A phenylalanine in the N-terminal loop of the target, an archaeal isochorismatase-related protein (EntB-like1), was the most distinctive residue of the site, with a cluster of binder rings gathered around it. The binder was a 92-residue minibinder. Every structure and binding outcome described here came from prediction, and none was tested by experiment.

Target sequence: MSFFNPEEIKRLVNKNNSVLVVWDVQEGLVNSIFNKNEFIAKLKELIESARKYNVPIVYTMITPYPERFQPRIRRSFNPGDIYKEVYPKEGDVILRKNTPSIFVGTNFELMLRNAGIYSIVFTGIATDIGVETSARHAQALGFIPIVAKEAVSSADKEAHERSLLNMQRLMLVLTNKEITELWER

Starting binder sequence: GIPIDLNDQFARDFLEHLAKFMELAGKEEGIDTSQYTFEAFAKMTPEELEKLVEELAEELKDINIVIHVVLKHMAFFLKEFRKKEERRRARQ

Predicted starting complex, target first:
Amino acid sequence: MSFFNPEEIKRLVNKNNSVLVVWDVQEGLVNSIFNKNEFIAKLKELIESARKYNVPIVYTMITPYPERFQPRIRRSFNPGDIYKEVYPKEGDVILRKNTPSIFVGTNFELMLRNAGIYSIVFTGIATDIGVETSARHAQALGFIPIVAKEAVSSADKEAHERSLLNMQRLMLVLTNKEITELWER
Amino acid sequence: GIPIDLNDQFARDFLEHLAKFMELAGKEEGIDTSQYTFEAFAKMTPEELEKLVEELAEELKDINIVIHVVLKHMAFFLKEFRKKEERRRARQ
């Protein structure tokens, strides 16, 4: 079990070395989560904070491959467009994928390495699937994942809560206020 | 209560890391952290240490957010450790 290195956290967790990920917040998924109104309000709050401190924002969306190229297990369906209340603005990045990890089938890692980004704040749907998979993958690659506990959700509240506890053993699981304060300093 | 078991390598590593963190935090913020040593922590129960770390996290909340979030995380580990020890004792 590893402990956080305070000198590295101080150096790498700031607005200049951070990115905000909005993971798969698409119409079909938003309508199925257990706490839609609260989730959207908190996600909007954090997006606005990221813009205030010039933290880049990267959205993902499920975009199913043609039938013959879809995963053989856990086939995807198209959940629709990114949810209107949190829609990307000019300058935001959209990564289209058909995988449960932001690092698989995308240029995300290369983009972060090119930009000197080491801190990744994860938000989106679902906490226990794509968010957790991507956050743990980030840590395995040597990034510093931060899970925005108020801006992640799932259709299954119990699975969401278990996932947050599991991730808290490995990485920072923080409130919007705490994340904003890390960027503000 | 029972002090932390120093024969447990995870426990030793955690206490050493916490003591080093407090030393660095003290230097960073100009705060006297000389009382927060490995030896001092080793005399505490997990319950006492968890409470101390939680109090330190809250005390430093408005001073340094990095120190605060790291101490909160360490308090989470202590809470998990304490629960594991409580379950072990209950089986005896």
């Amino acid at each position: 079990m590893s402990f956080f290195n305070p000198e590295e956290i101080k150096r790498l967790v700031n607005k200049n070395n951070s990115v905000l990920v909005v993971w798969d917040v698409q119409e079909g998924l938003v309508n199925s989560i257990f706490n839609k109104n609260e989730f959207i309000a908190k996600l909007k709050e954090l997006i606005e904070s990221a813009r205030k401190y010039n933290v880049p924002i990267v959205y993902t969306m499920i975009t199913p491959y043609p039938e013959r190229f879809q995963p053989r297990i856990r086939r995807s369906f198209n959940p629709g467009d990114i949810y209107k209340e949190v829609y990307p603005k000019e300058g935001d990045v959209i990564l289209r994928k058909n995988t449960p990890s932001i690092f698989v089938g995308t240029n995300f890692e290369l983009m972060l390495r090119n930009a000197g980004i080491y801190s990744i704040v994860f938000t989106g749907i679902a906490t226990d699937i794509g968010v957790e998979t991507s956050a743990r993958h980030a840590q395995a690659l040597g990034f510093i994942p931060i899970v925005a506990k108020e801006a992640v959700s799932s259709a299954d509240k119990e699975a969401h809560e278990r996932s947050l506890l599991n991730m808290q053993r490995l990485m920072l699981v923080l409130t919007n206020k705490e994340i904003t304060e890390l960027w503000e300093r | 209560g029972i002090p932390i078991d120093l024969n447990d390598q995870f426990a030793r590593d955690f206490l050493e890391h916490l003591a080093k963190f407090m030393e660095l935090a003290g230097k960073e913020e100009g705060i006297d952290t000389s009382q927060y040593t490995f030896e001092a922590f080793a005399k505490m129960t997990p319950e006492e240490l968890e409470k101390l770390v939680e109090e330190l996290a809250e005390e430093l909340k408005d001073i340094n957010i990095v120190i605060h979030v790291v101490l909160k995380h360490m308090a989470f580990f202590l809470k998990e450790f304490r629960k594991k020890e409580e379950r072990r004792r209950a089986r005896q």

That phenylalanine, target F3, lay against binder F10, F14 and H17 from helix 1 and F77 from helix 4. Helix 1 continued past target P6 and K10, while helix 4 also covered target residues between Q168 and R185. Each variant made one substitution in the parent sequence, meaning the best design up to that point.

V66E, in helix 4, was predicted to bind far worse than the starting design. The valine had rested against target I9 and R185, and with glutamate the binder could not be placed reliably. Although a nearby arginine might seem to invite an acid, the cost of burying a carboxylate beside isoleucine probably outweighed any attraction.

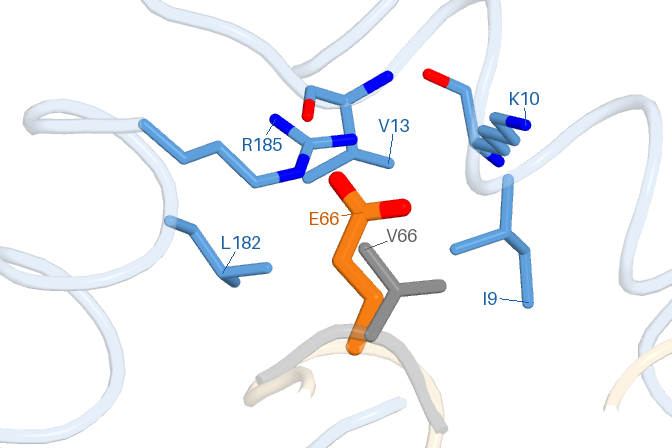
V66E laid onto the earlier design's pose, with the old side chain in gray, the new one in orange, and target residues including I9, L182 and R185 in blue. Only one of the repeated predictions is pictured each time, with dashes for its possible hydrogen bonds; the discussion ignores those that don't recur across predictions.

F77W scored level with the parent sequence and was not kept. Phenylalanine had touched target M1, F3 and R169, whereas tryptophan reached only M1, and binder F10 lost its contact with target F3. The larger ring thus added no packing, though the lost contacts brought no evident penalty.

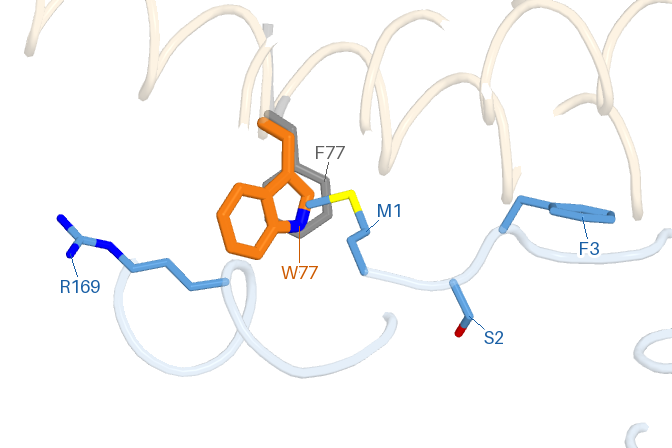
F77W beside target M1, F3 and R169.

With H73I, predicted affinity decreased sharply. This helix 4 histidine had packed against target F4 and formed a hydrogen bond to the backbone of target Q168. An isoleucine side chain cannot make that bond and branches close to its own backbone, and either feature might explain why no dependable binding mode emerged.

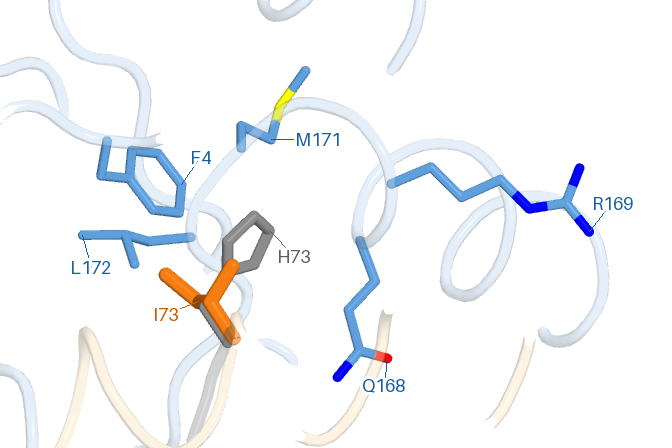
H73I superimposed on the earlier pose, near target F4, Q168 and R169.

E28D, in helix 1, left predicted affinity about where it was, and glutamate was retained. The shorter acid gave up the salt bridge to target K10. Elsewhere, binder H17 lost its hydrogen bond to the backbone of target F4, and binder V70 gained contact with target P6. The salt bridge may have been worth little, as is common for ion pairs exposed to water, or the new packing may have offset its loss.

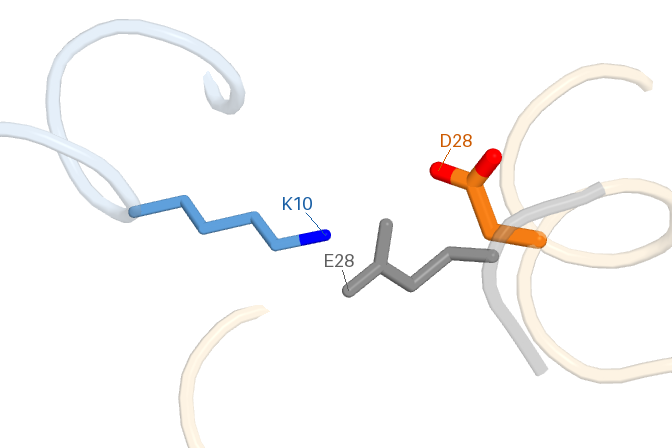
E28D and target K10.

H73L underperformed the parent sequence by a wide margin in silico. In place of the histidine's contacts with target F4 and Q168, there was again no convincing docked arrangement. Leucine branches farther from the backbone than isoleucine, so the shared problem was more likely the loss of a flat ring capable of hydrogen bonding.

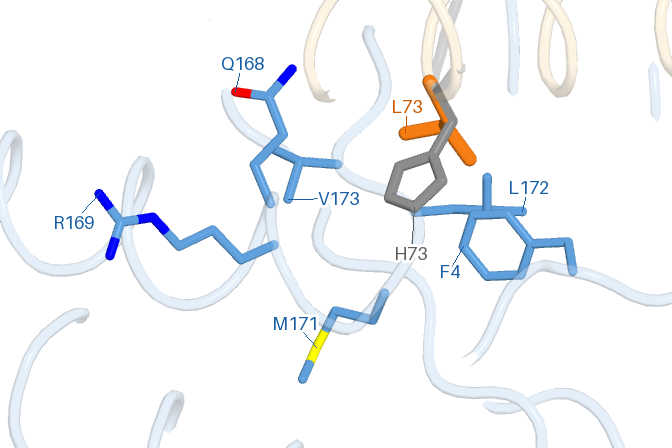
H73L laid onto the earlier pose, among target F4, Q168, M171 and L172.

K79R made no appreciable difference to the score and was set aside. Neither lysine nor arginine at this helix 4 position held a lasting contact with the target, although binder V66 picked up one with target K10. Exchanging two positive side chains that lacked a partner presumably changed little of consequence.

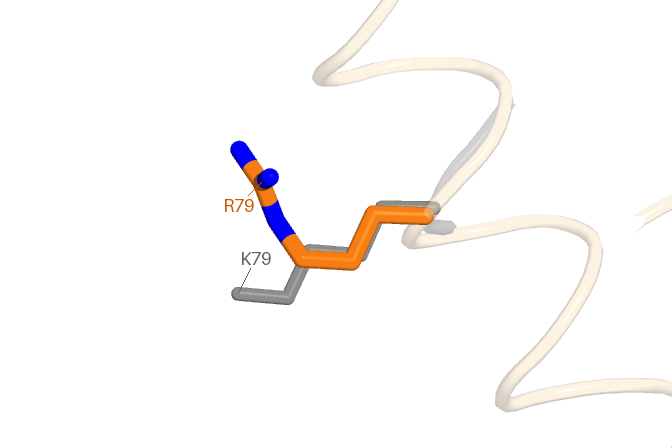
K79R, with no target residue near enough to be drawn.

F77L was predicted to bind far better and became the new parent sequence. Leucine kept the phenylalanine's contacts with target F3 and R169 while releasing M1. New packing also appeared elsewhere: binder D13 met target F3, binder V66 met target K10, and binder V69 met target L172. A smaller hydrophobic side chain may have let both helices settle more closely against the target, which would explain gains so far from the substitution.

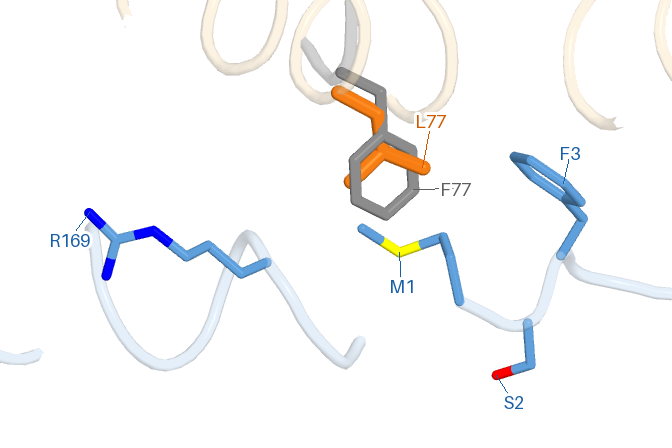
F77L with target M1, F3 and R169.

I65Y scored far below this new parent sequence. Near the start of helix 4, the isoleucine had fitted against target E178, E181 and L182, and the tyrosine variant had no well-defined placement. Glutamates offer nonpolar methylene groups as well as charge, and together with the leucine they probably formed a seat too small for a long, rigid ring.

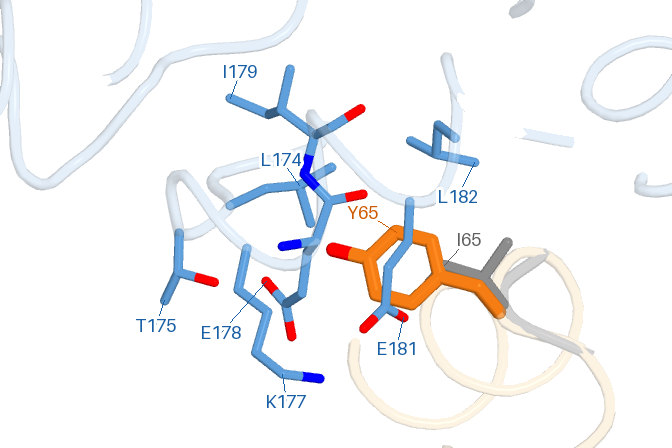
I65Y overlaid on the earlier pose, near target E178, E181 and L182.

V69N caused a large decrease in predicted affinity. One helical turn beyond position 65, the valine had lain on the target strand residues L172 and L174. Asparagine left the complex poorly determined. It is close to valine in size, so the likely difficulty was polarity, since leucine side chains offer an amide nothing to replace its hydrogen bonds with water.

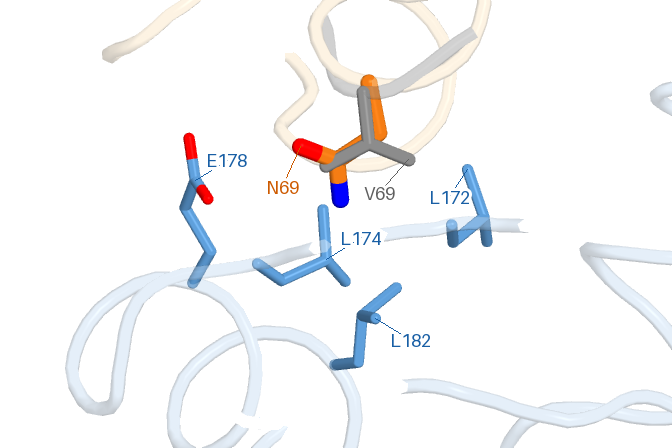
V69N placed on the earlier pose, beside target L172 and L174.

I65W was far inferior to the parent sequence by the score. The isoleucine's fit against target E178, E181 and L182 once more gave way to an uncertain binding geometry. Tyrosine and tryptophan together suggested that this spot had little room for large aromatic groups.

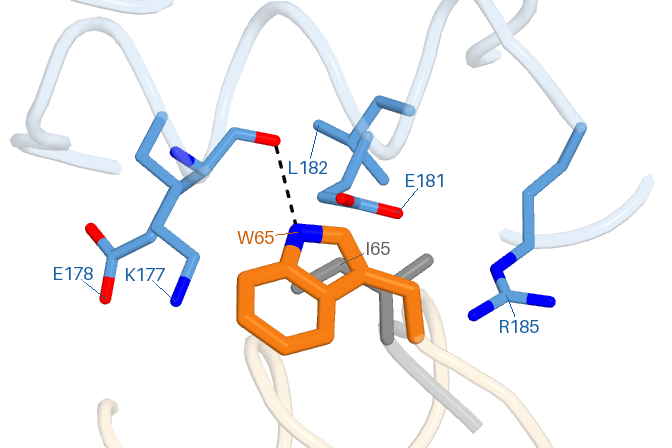
I65W among target E178, E181, L182 and R185.

K61E, in helix 3, performed about as well as the parent sequence in silico and was not carried forward. The lysine had no stable partner, whereas glutamate formed a salt bridge with target K177 and lay against the like-charged target E181. Attraction and repulsion may have roughly cancelled. Packing changes were also mixed: binder V66 traded target R185 for P6, binder K72 added packing against target E178, and binder F10 lost target F3.

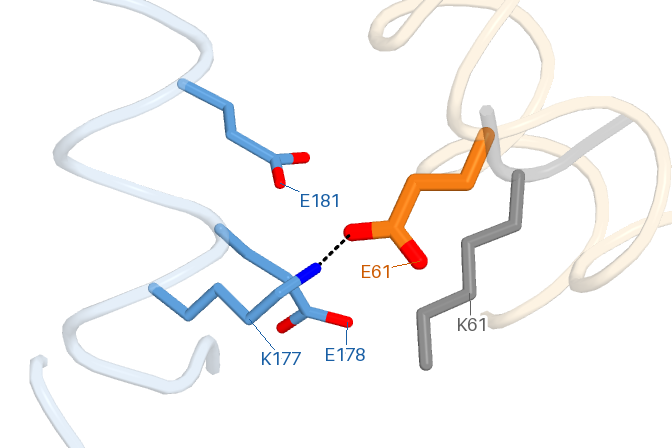
K61E near target K177, E178 and E181.

H73Q was predicted to bind worse, so histidine stayed. Glutamine preserved both the packing against target F4 and the hydrogen bond to the backbone of target Q168, and the contacts therefore did not explain the decline. The penalty was milder than those of isoleucine and leucine in the earlier parent sequence. One reading of all three was that the hydrogen bond mattered and that a rigid ring presented it best.

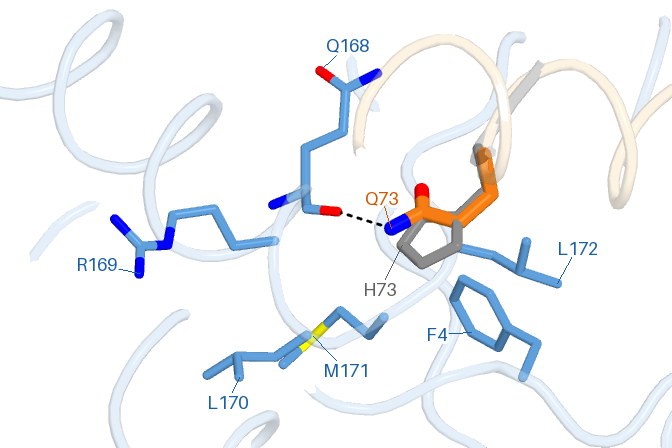
H73Q with target F4, Q168 and R169.

L77A scored below the parent sequence. Alanine touched only target M1, giving up the leucine's contacts with target F3 and R169. The series at this position pointed to an optimum in size and shape: a methyl group seemed too short to fill the space, while phenylalanine and tryptophan seemed too bulky for the closest fit.

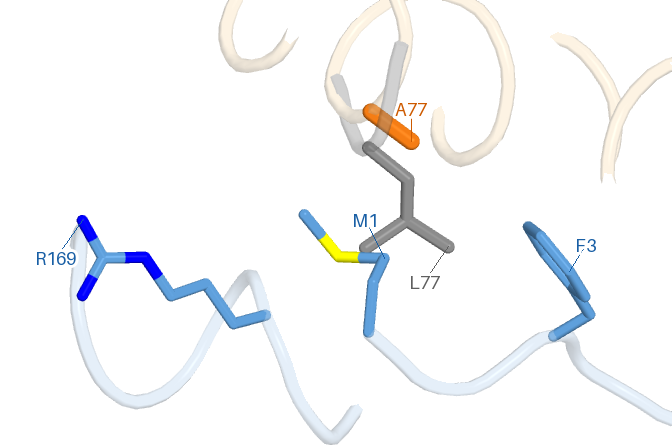
L77A alongside target M1, F3 and R169.

With F21V, in helix 1, predicted affinity increased, and this variant became the parent sequence. Valine maintained the phenylalanine's contact with target P6. In addition, binder L24 now packed against target P6 and E7, and binder D62, in a loop, formed a salt bridge with target K177. As at position 77, trimming a ring to a smaller aliphatic group plausibly allowed other residues to reach the target.

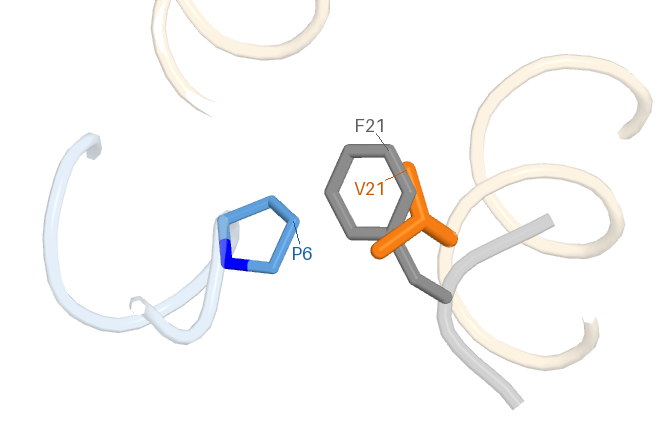
F21V and target P6.

L24H scored on a par with that parent sequence, and leucine was kept. Histidine at this helix 1 position touched the same target residues, P6 and E7, suggesting some tolerance of polarity. Binder D62 lost its salt bridge to target K177 and binder I67 its contact with target P6, without a clear cost.

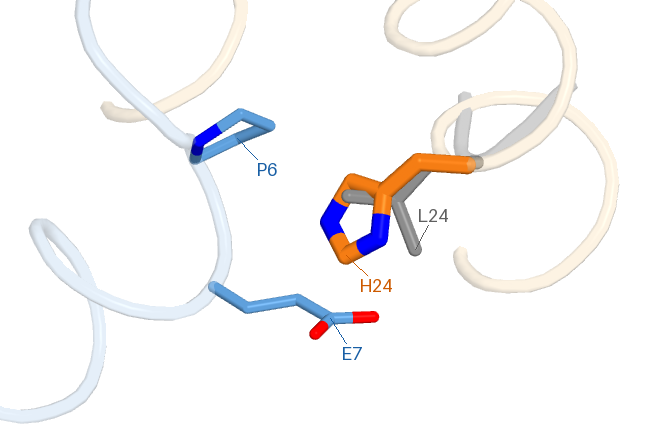
L24H beside target P6 and E7.

H68N left predicted binding essentially unchanged and was not adopted. The helix 4 histidine had formed a hydrogen bond with target E178, which asparagine only grazed. That bond appeared dispensable, perhaps because water could readily satisfy the carboxylate instead.

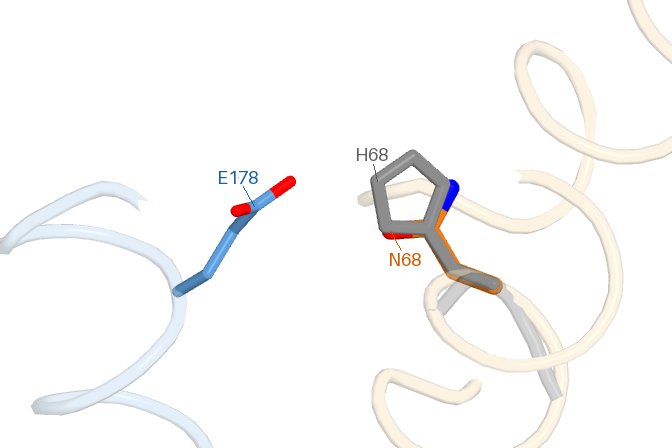
H68N and target E178.

The best design overall was F21V+F77L, which was predicted to bind far better than the starting design and had a confidently modelled interface.

Final binder sequence: GIPIDLNDQFARDFLEHLAKVMELAGKEEGIDTSQYTFEAFAKMTPEELEKLVEELAEELKDINIVIHVVLKHMAFLLKEFRKKEERRRARQ

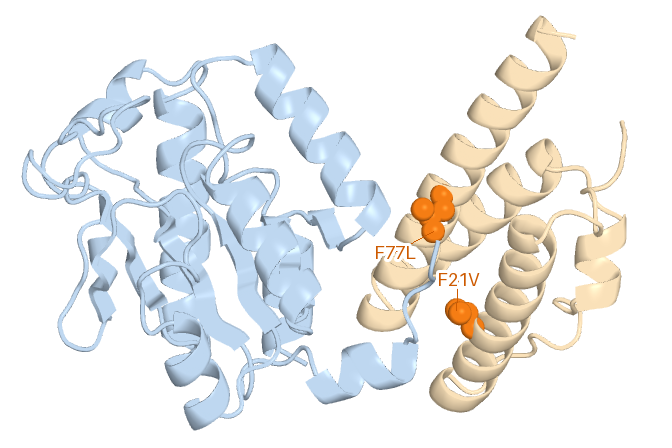
The whole final complex, with the target in pale blue, the binder in pale orange and the side chains changed by F21V+F77L as orange spheres.

For this target, the predictions favored a binder that enclosed the N-terminal loop while keeping neighboring hydrophobic side chains modest in size. In the final model, binder F10, D13, F14, H17, M74 and L77 surrounded target F3, although only position 77 of these was varied. Leucine was preferred there over both aromatic rings and alanine, and valine was preferred over phenylalanine at binder position 21, against target P6.

Along helix 4, the predictions favored compact nonpolar residues at positions 65, 66 and 69, facing target L182, I9 and L174 respectively, and histidine at 73 to combine packing against target F4 with a hydrogen bond to the target backbone. The substitutions to avoid were large aromatics at 65, an acid at 66, a polar amide at 69 and aliphatic side chains at 73. Changes at binder positions 24, 28, 61, 68 and 79 mattered little, so predicted affinity appeared to depend more on a close, chemically matched central fit than on additional salt bridges around it.